Side-chain recognition between an antibody Fv and a dehydrogenase domain

The target is a UDP-glucose/GDP-mannose dehydrogenase N-terminal domain-containing protein from Opisthokonta.

Target sequence: MVTKICGIGAGYVGGSTLSVIAKYCPEIQVTIVDISQKLIDQWNSDVLPIYEPGLDEIVHKVRGKNLFFSTDVDNAIDQAEVIFISVDTPTKKYGMGQVSI

Starting Fv: VH: EVQLQESGPSLVKPSQTLSLTCSVTGDTSTIFSWSWIRKFPGNKLEYMGYISYLEITNYHPSLKSRISITRDTSKNQYYLQLNSVTTEDTATYYCASEDEFVWGAGTTVTVSS VL: DIVLTQSPATLSVTPGDSVSLSCRASQSVRKFLHWYQQKSHESPRLLIKYATTLESGIPSRFSGSGSGTDFTLSINSVETEDFGMYFCQQDYSRILTFGGGTKLEIK

The predicted pose of the binder on its target:
């Protein structure tokens, strides 16, 4: 049974989607990680980096309870049973199918 | 719908530990945390702290040295312990789900010798 | 802690009057301000959540307005069942705080 999820990328998709999962699954620890300390600080602040209807209420309700935002990428990945990746990946069009990160 | 009910002693002597139980019935599937709040004589409300589903606690700093909030998952019960009480701890104590905005009816505790 | 200051402390009215209750926060709580009613010997009852959202089952004569630091609970045409204590609560901070309350009583 899945009890720990890590999301890589705290952008619009990663931040909002996994916050909703945390709201509906109080038994699951959701850790969203990003290398950008500025972005993580915004998610941990009183003003979120993005707007979506209902998101403020969700994050305020579950943040610090089962939803966590961190720059400690390696530790969160090591503990997770499931990993969601939501970062944009720049790719070289000439190499078709090439994935960089 | 969820219902919360507080239980415990109505009289506690100074320097003892106040122990209260919150019993929860109904649908708890949307509750993330359980809180304790008290109302003093004169109607002032004080937030004491919470325990989350994952057993993460958050206590008011003024109480941190003497408060403990715990849970028993098998009984669907949540507990408040407040050590070293004084007459200033006389209050009506409530358990609540701030996630669902639901409170128990409260239990009045008097601290007196 | 975020201080919530309610005014007036007591409001004496006749049924049918319309009233407004004030809650003022010491710093912005954005929309994270909620209104409760508590009658003697009862649990607090949620009226308005997130400053303006009427809770299901609450009569439409109740409404909330404001954001940031200044909030108002309005009761249009007070009924006899509305007398009791009203308080605001913020959960913008992890340390919840409450207003001192406004007692609505019959004139």
């Amino acid at each position: 049974m899945v009890t720990k999820i890590c999301g890589i990328g705290a952008g619009y998709v990663g931040g909002s989607t996994l916050s909703v999962i945390a709201k509906y699954c109080p038994e699951i620890q959701v850790t969203i990680v990003d290398i950008s300390q500025k972005l993580i600080d915004q998610w941990n602040s009183d003003v979120l980096p993005i707007y979506e209807p209902g998101l403020d209420e969700i994050v305020h309700k579950v943040r610090g309870k089962n939803l966590f935002f961190s720059t400690d990428v390696d530790n969160a990945i090591d503990q997770a049973e499931v990993i969601f990746i939501s970062v944009d990946t720049p790719t070289k069009k000439y190499g078709m199918g090439q994935v960089s990160i | 719908e969820v219902q919360l009910q507080e239980s415990g002693p109505s009289l506690v002597k100074p320097s003892q530990t106040l122990s209260l139980t919150c019993s929860v019935t109904g649908d708890t599937s949307t509750i993330f945390s359980w809180s304790w709040i008290r109302k003093f004589p004169g109607n002032k409300l004080e937030y004491m702290g919470y325990i989350s589903y994952l057993e993460i606690t958050n206590y008011h700093p003024s109480l941190k040295s003497r408060i403990s909030i715990t849970r028993d998952t098998s009984k669907n019960q949540y507990y408040l312990q407040l050590n070293s009480v004084t007459t200033e701890d006389t209050a009506t104590y409530y358990c609540a789900s701030e996630d669902e905005f639901v409170w128990g009816a409260g239990t009045t505790v008097t601290v007196s010798s | 802690d975020i201080v919530l200051t309610q005014s007036p402390a007591t409001l004496s009215v006749t049924p049918g009057d319309s009233v407004s209750l004030s809650c003022r926060a010491s710093q912005s709580v954005r929309k994270f301000l909620h209104w409760y009613q508590q009658k003697s010997h009862e649990s607090p009852r949620l009226l308005i959540k997130y400053a303006t959202t009427l809770e299901s089952g609450i009569p439409s004569r109740f409404s909330g307005s404001g954001s940031g630091t200044d909030f108002t609970l309005s009761i249009n045409s007070v009924e006899t069942e509305d007398f009791g204590m009203y308080f605001c609560q913020q959960d913008y901070s992890r340390i919840l705080t409450f207003g001192g309350g406004t007692k609505l009583e019959i004139k």

Binder residues are marked HC (heavy chain) or LC (light chain) and numbered sequentially along each chain; unmarked residues belong to the target. All structures and effects here are computed, so each verdict comes from a modelled interface and none from an experiment.

In the starting design, HC F32 lies against P26, K61, V62 and K65, with HC S33, HC Y50 and HC S52 also gathered around K65. The rest of the second heavy-chain loop reaches P26, E27, Q29, N66 and F68, while HC D99 touches K61. The light chain covers D56, E57 and H60 on a helix, along with the loop residue D46. Each mutant is compared with the parent, the best design up to that point.

(1) LC F32A removes the ring that rests on D56, E57 and H60, and LC Y92W replaces a tyrosine that touches and hydrogen-bonds to D46. Predicted affinity falls sharply, and the model finds no reliable pose. Lost cover for the helix, the missing hydroxyl or both could be responsible.

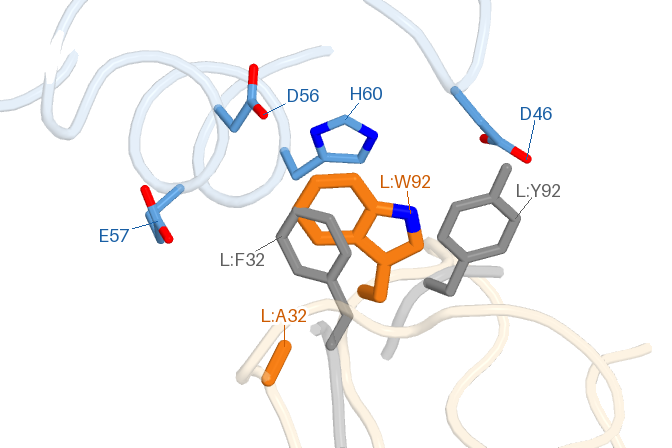
LC F32A and LC Y92W near D46, D56, E57 and H60, with old side chains in gray, new ones in orange and target residues in blue. Throughout, dashed lines are the polar contacts of just the one model drawn; the text counts only contacts that most of the models share.

(2) HC Y53E alters the contact with P26 and E27, and HC L54N the contact with E27, Q29 and N66. The mutant ranks far worse and cannot be placed with confidence. A carboxylate beside E27 may be repelled, and asparagine offers less nonpolar surface than leucine.

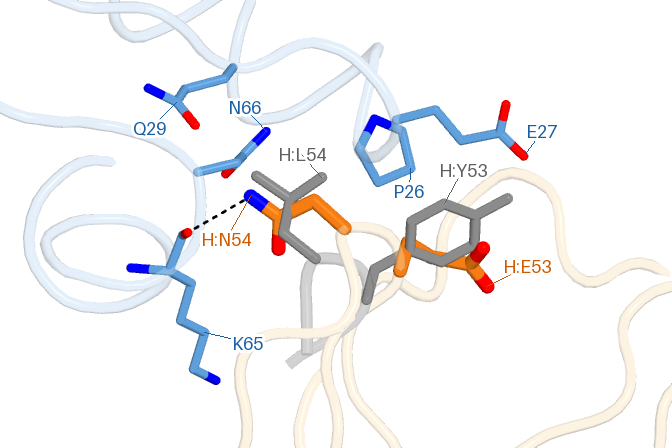
HC Y53E and HC L54N with P26, E27, Q29, K65 and N66.

(3) HC S52K lengthens a small residue lying against K65, while LC Y50N takes a ring away from E57. The pair is predicted to be very harmful. No dependable pose emerges, but crowding a second lysine against K65 is a plausible cost.

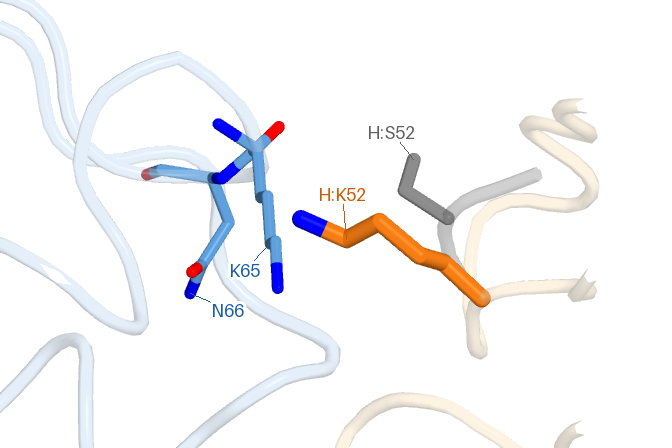
HC S52K beside K65 and N66.

(4) HC S33R replaces a serine hydrogen-bonded to K65, and LC F32W enlarges the ring on D56, E57 and H60. Predicted affinity drops steeply, leaving the binding geometry uncertain. Both side chains may be too bulky, and arginine also brings positive charge toward K65.

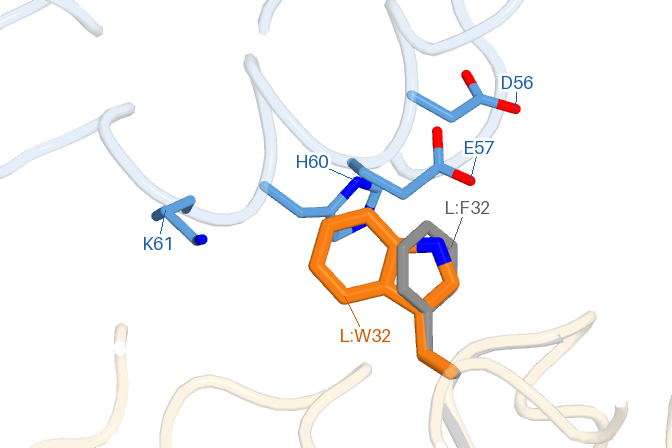
LC F32W, laid onto the parent's pose, with D56, E57, H60 and K61.

(5) HC D99N neutralizes the aspartate touching K61, and LC F32Y adds a hydroxyl to the ring over D56, E57 and H60. This mutant ranks worse, with no trustworthy pose. Modest as the changes are, they may weaken attraction to K61 or force a polar group into a close fit.

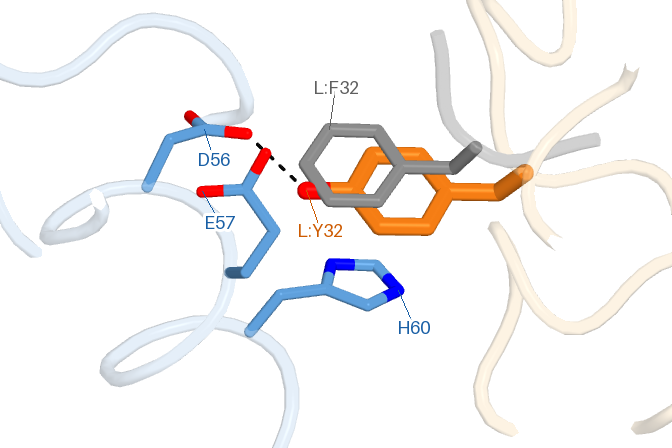
LC F32Y against D56, E57 and H60.

(6) HC Y53V shrinks the residue on P26 and E27, and LC K31H replaces a lysine that forms a salt bridge with E57. Predicted affinity rises, and the mutant becomes the parent. Valine keeps the tyrosine's contacts, while histidine lies against E57 and hydrogen-bonds to it. A compact polar ring may serve as well as a flexible charge here, though either substitution could account for the gain.

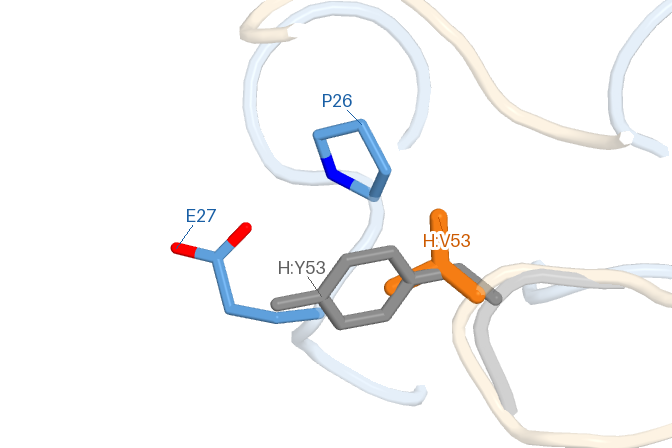
HC Y53V next to P26 and E27.

(7) HC F32I changes a ring that now touches K23, P26, K61 and V62, and HC V53Y restores tyrosine against P26 and E27. The mutant ranks better and is carried forward. Isoleucine retains K23, P26 and V62 and exchanges K61 for K65, while HC F101 picks up K61. The tyrosine meets the same residues as valine did. A branched aliphatic group may fit better among proline, valine and the lysine stems, although its effect is not isolated.

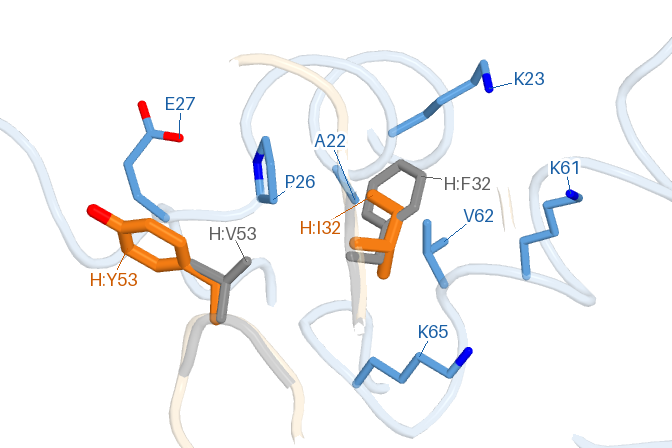
HC F32I and HC V53Y with A22, K23, P26, E27, K61, V62 and K65.

(8) HC I32E puts an acid against K23, P26, V62 and K65, and HC I56E puts another where isoleucine meets K65 and F68. Predicted affinity falls a long way. HC E32 keeps only P26 and V62, whereas HC E56 retains its neighbors. HC F101 leaves K61, and the backbone hydrogen bonds from HC D99 to K61 and LC D91 to H60 disappear. Despite the nearby lysines, these sites seem to favor nonpolar carbon over charge.

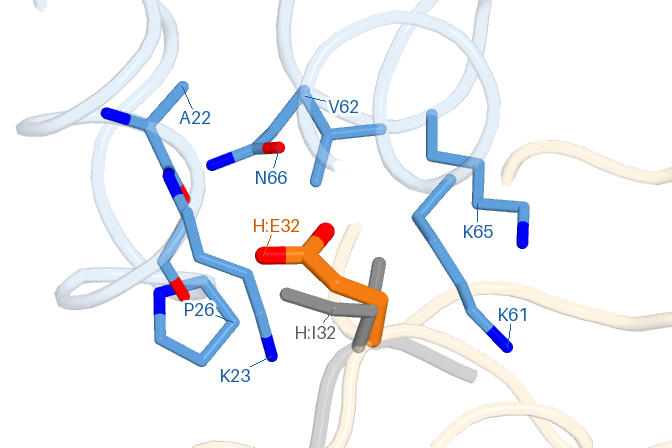
HC I32E among A22, K23, P26, K61, V62, K65 and N66.

(9) HC D99Q replaces a residue that touches K61 and holds it through a backbone hydrogen bond; LC Y50R replaces the ring on E57. The combination ranks much worse and yields no convincing pose. Any attraction between arginine and E57 is apparently insufficient, and, as with HC D99N, losing the acid near K61 may contribute.

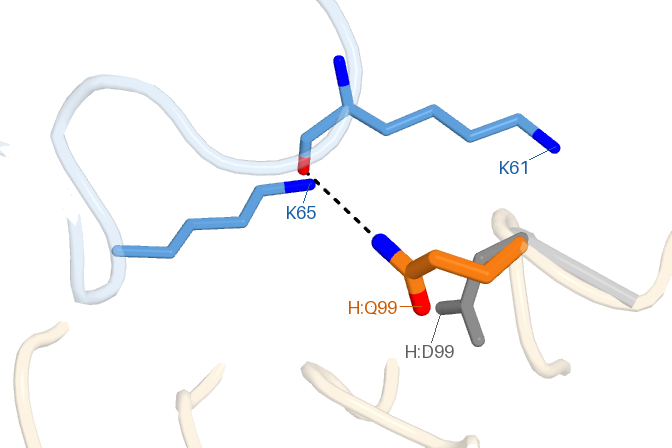
HC D99Q near K61 and K65.

(10) HC I31M changes a residue that only grazes P26, and LC H31N swaps the ring bonded to E57 for an amide. The substitutions are predicted to be harmful. Methionine remains marginal, while asparagine keeps the hydrogen bond but no longer nestles against E57. HC I56 also loses K65, and HC D99 its close fit on K61. Histidine's flat surface may therefore matter alongside its hydrogen bond.

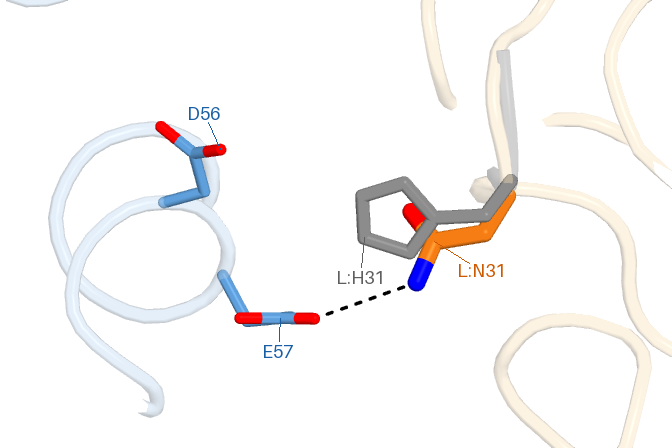
LC H31N with D56 and E57.

(11) HC Y50D exchanges a ring on K65 for an acid, and LC F32T shortens the residue lying on E57 and H60. There is a large fall in predicted affinity. Aspartate scarcely reaches K65, and threonine makes no lasting contact. LC Y92 gains contacts with H60 and the D46 backbone, but HC I56 loses K65, HC F101 loses K61, and the HC D99 backbone bond breaks. Both replacements appear too short to do the work of the rings.

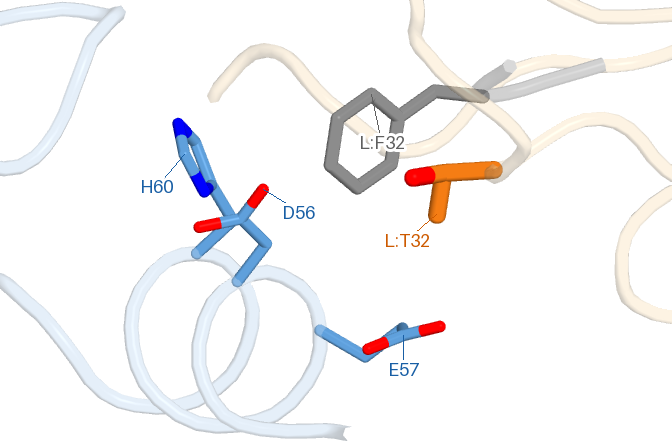
LC F32T facing D56, E57 and H60.

(12) HC T28S trims a residue with no stable target contact. LC Y92Q replaces a tyrosine that rests on D46, hydrogen-bonds to it and makes a backbone hydrogen bond to H60. The pair is predicted to be helpful and gives the next parent. Serine stays clear of the target, and glutamine preserves the hydrogen bonds without the ring's packing. LC R30 now settles against D46 and forms a salt bridge with it, while HC F101 releases K61. The slimmer glutamine may make room for that arginine, though a contribution from HC S28 cannot be excluded.

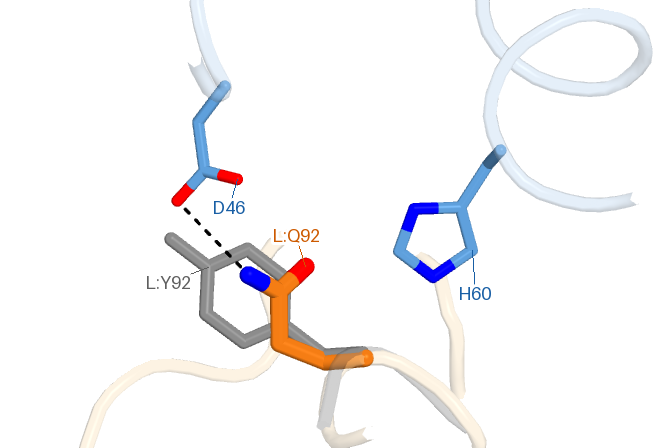
LC Y92Q with D46 and H60.

(13) HC S33Y enlarges the serine bonded to K65, and HC Y53F removes the hydroxyl from the ring on P26 and E27. The mutant ranks far below its parent. Phenylalanine keeps the old contacts. HC Y33 still touches K65, but the hydrogen bond is gone, as is a salt bridge that HC E98 makes to K65 in the parent. Disruption around this lysine is the likelier cause.

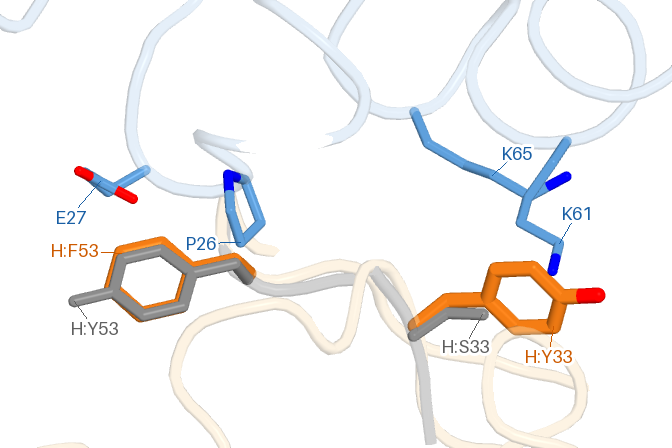
HC S33Y and HC Y53F with P26, E27, K61 and K65.

(14) HC S33N puts an amide in place of the hydroxyl bonded to K65, and HC L54G removes the side chain touching E27, Q29 and N66. Predicted affinity falls heavily. Glycine has no persistent contact, and asparagine touches K65 without a hydrogen bond. The lysine also loses its HC S52 contact and HC E98 salt bridge. The echo of HC S33Y suggests that serine's small size helps K65 meet its partners.

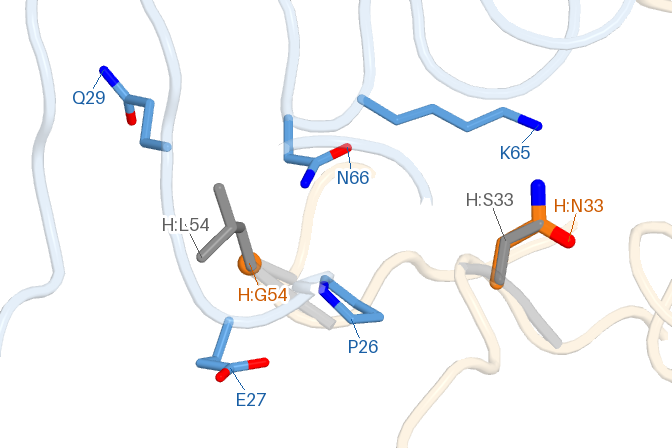
HC S33N and HC L54G with P26, E27, Q29, K65 and N66.

(15) HC Y53K replaces the ring on P26 and E27, and LC Y50I the ring on E57. Together they are predicted to be harmless but bring no gain, so the parent stays. Lysine keeps the same neighbors, isoleucine only brushes E57, and HC I32 loses K23. Neither ring appears indispensable, although opposing effects could be cancelling.

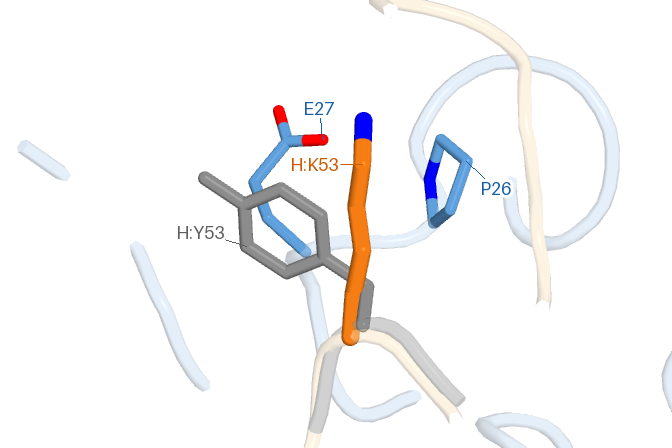
HC Y53K beside P26 and E27.

(16) HC L54Y enlarges the leucine against E27, Q29 and N66, and LC D91T changes a residue whose backbone bonds to H60. The mutant ranks considerably worse. Tyrosine keeps only Q29; threonine preserves the backbone bond, but the salt bridge from LC R30 to D46 is lost. A poorly fitting ring, an indirect disturbance of the arginine or both may explain the result.

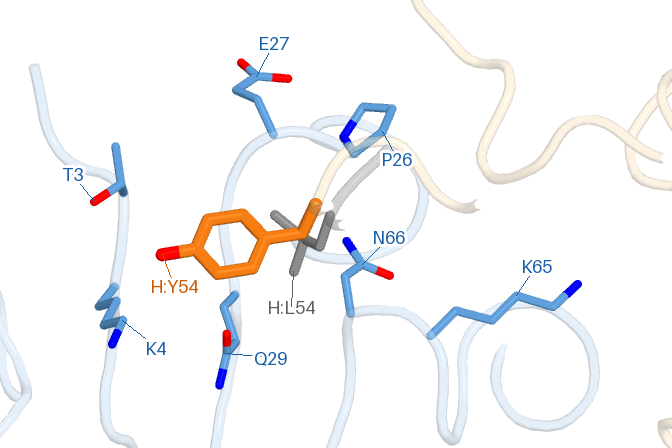
HC L54Y with T3, K4, P26, E27, Q29, K65 and N66.

The best design overall is mutant 12, which carries HC T28S, HC F32I, LC K31H and LC Y92Q. It ranks far better than the start, and its interface is predicted with moderate confidence.

Final Fv: VH: EVQLQESGPSLVKPSQTLSLTCSVTGDSSTIISWSWIRKFPGNKLEYMGYISYLEITNYHPSLKSRISITRDTSKNQYYLQLNSVTTEDTATYYCASEDEFVWGAGTTVTVSS VL: DIVLTQSPATLSVTPGDSVSLSCRASQSVRHFLHWYQQKSHESPRLLIKYATTLESGIPSRFSGSGSGTDFTLSINSVETEDFGMYFCQQDQSRILTFGGGTKLEIK

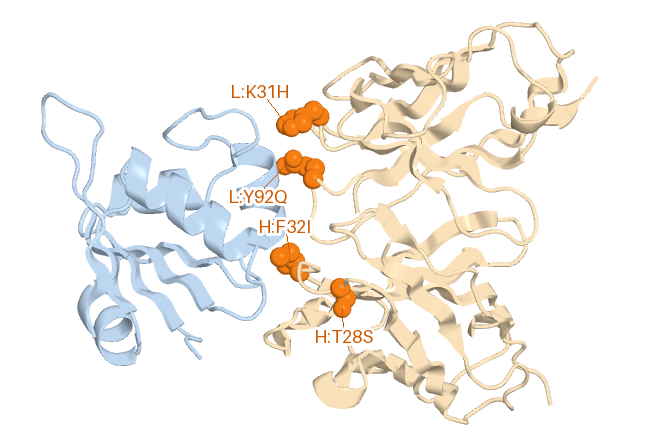
The final complex, with the target in pale blue, the binder in pale orange and side chains that differ from the start as orange spheres.

Because the substitutions come in pairs, preferences at single positions remain inferences. On the heavy chain, the predictions favor enclosing K65 with small serines at HC 33 and HC 52, a ring at HC 50 and an acid at HC 98. They favor branched nonpolar residues at HC 32, against P26 and V62, at HC 54, against E27, Q29 and N66, and at HC 56, against F68. Aspartate suits HC 99 beside K61.

On the light chain, they favor phenylalanine at LC 32 over the helix, histidine at LC 31 for E57, glutamine at LC 92 for D46, and arginine at LC 30 to pair with D46 and D56. HC 53 and LC 50 allow some variation. The changes to avoid, by these predictions, are bulk or positive charge crowding K65, acids at HC 32, HC 50, HC 53 or HC 56, and replacement of HC L54 or LC F32, since every mutant altering either ranks worse.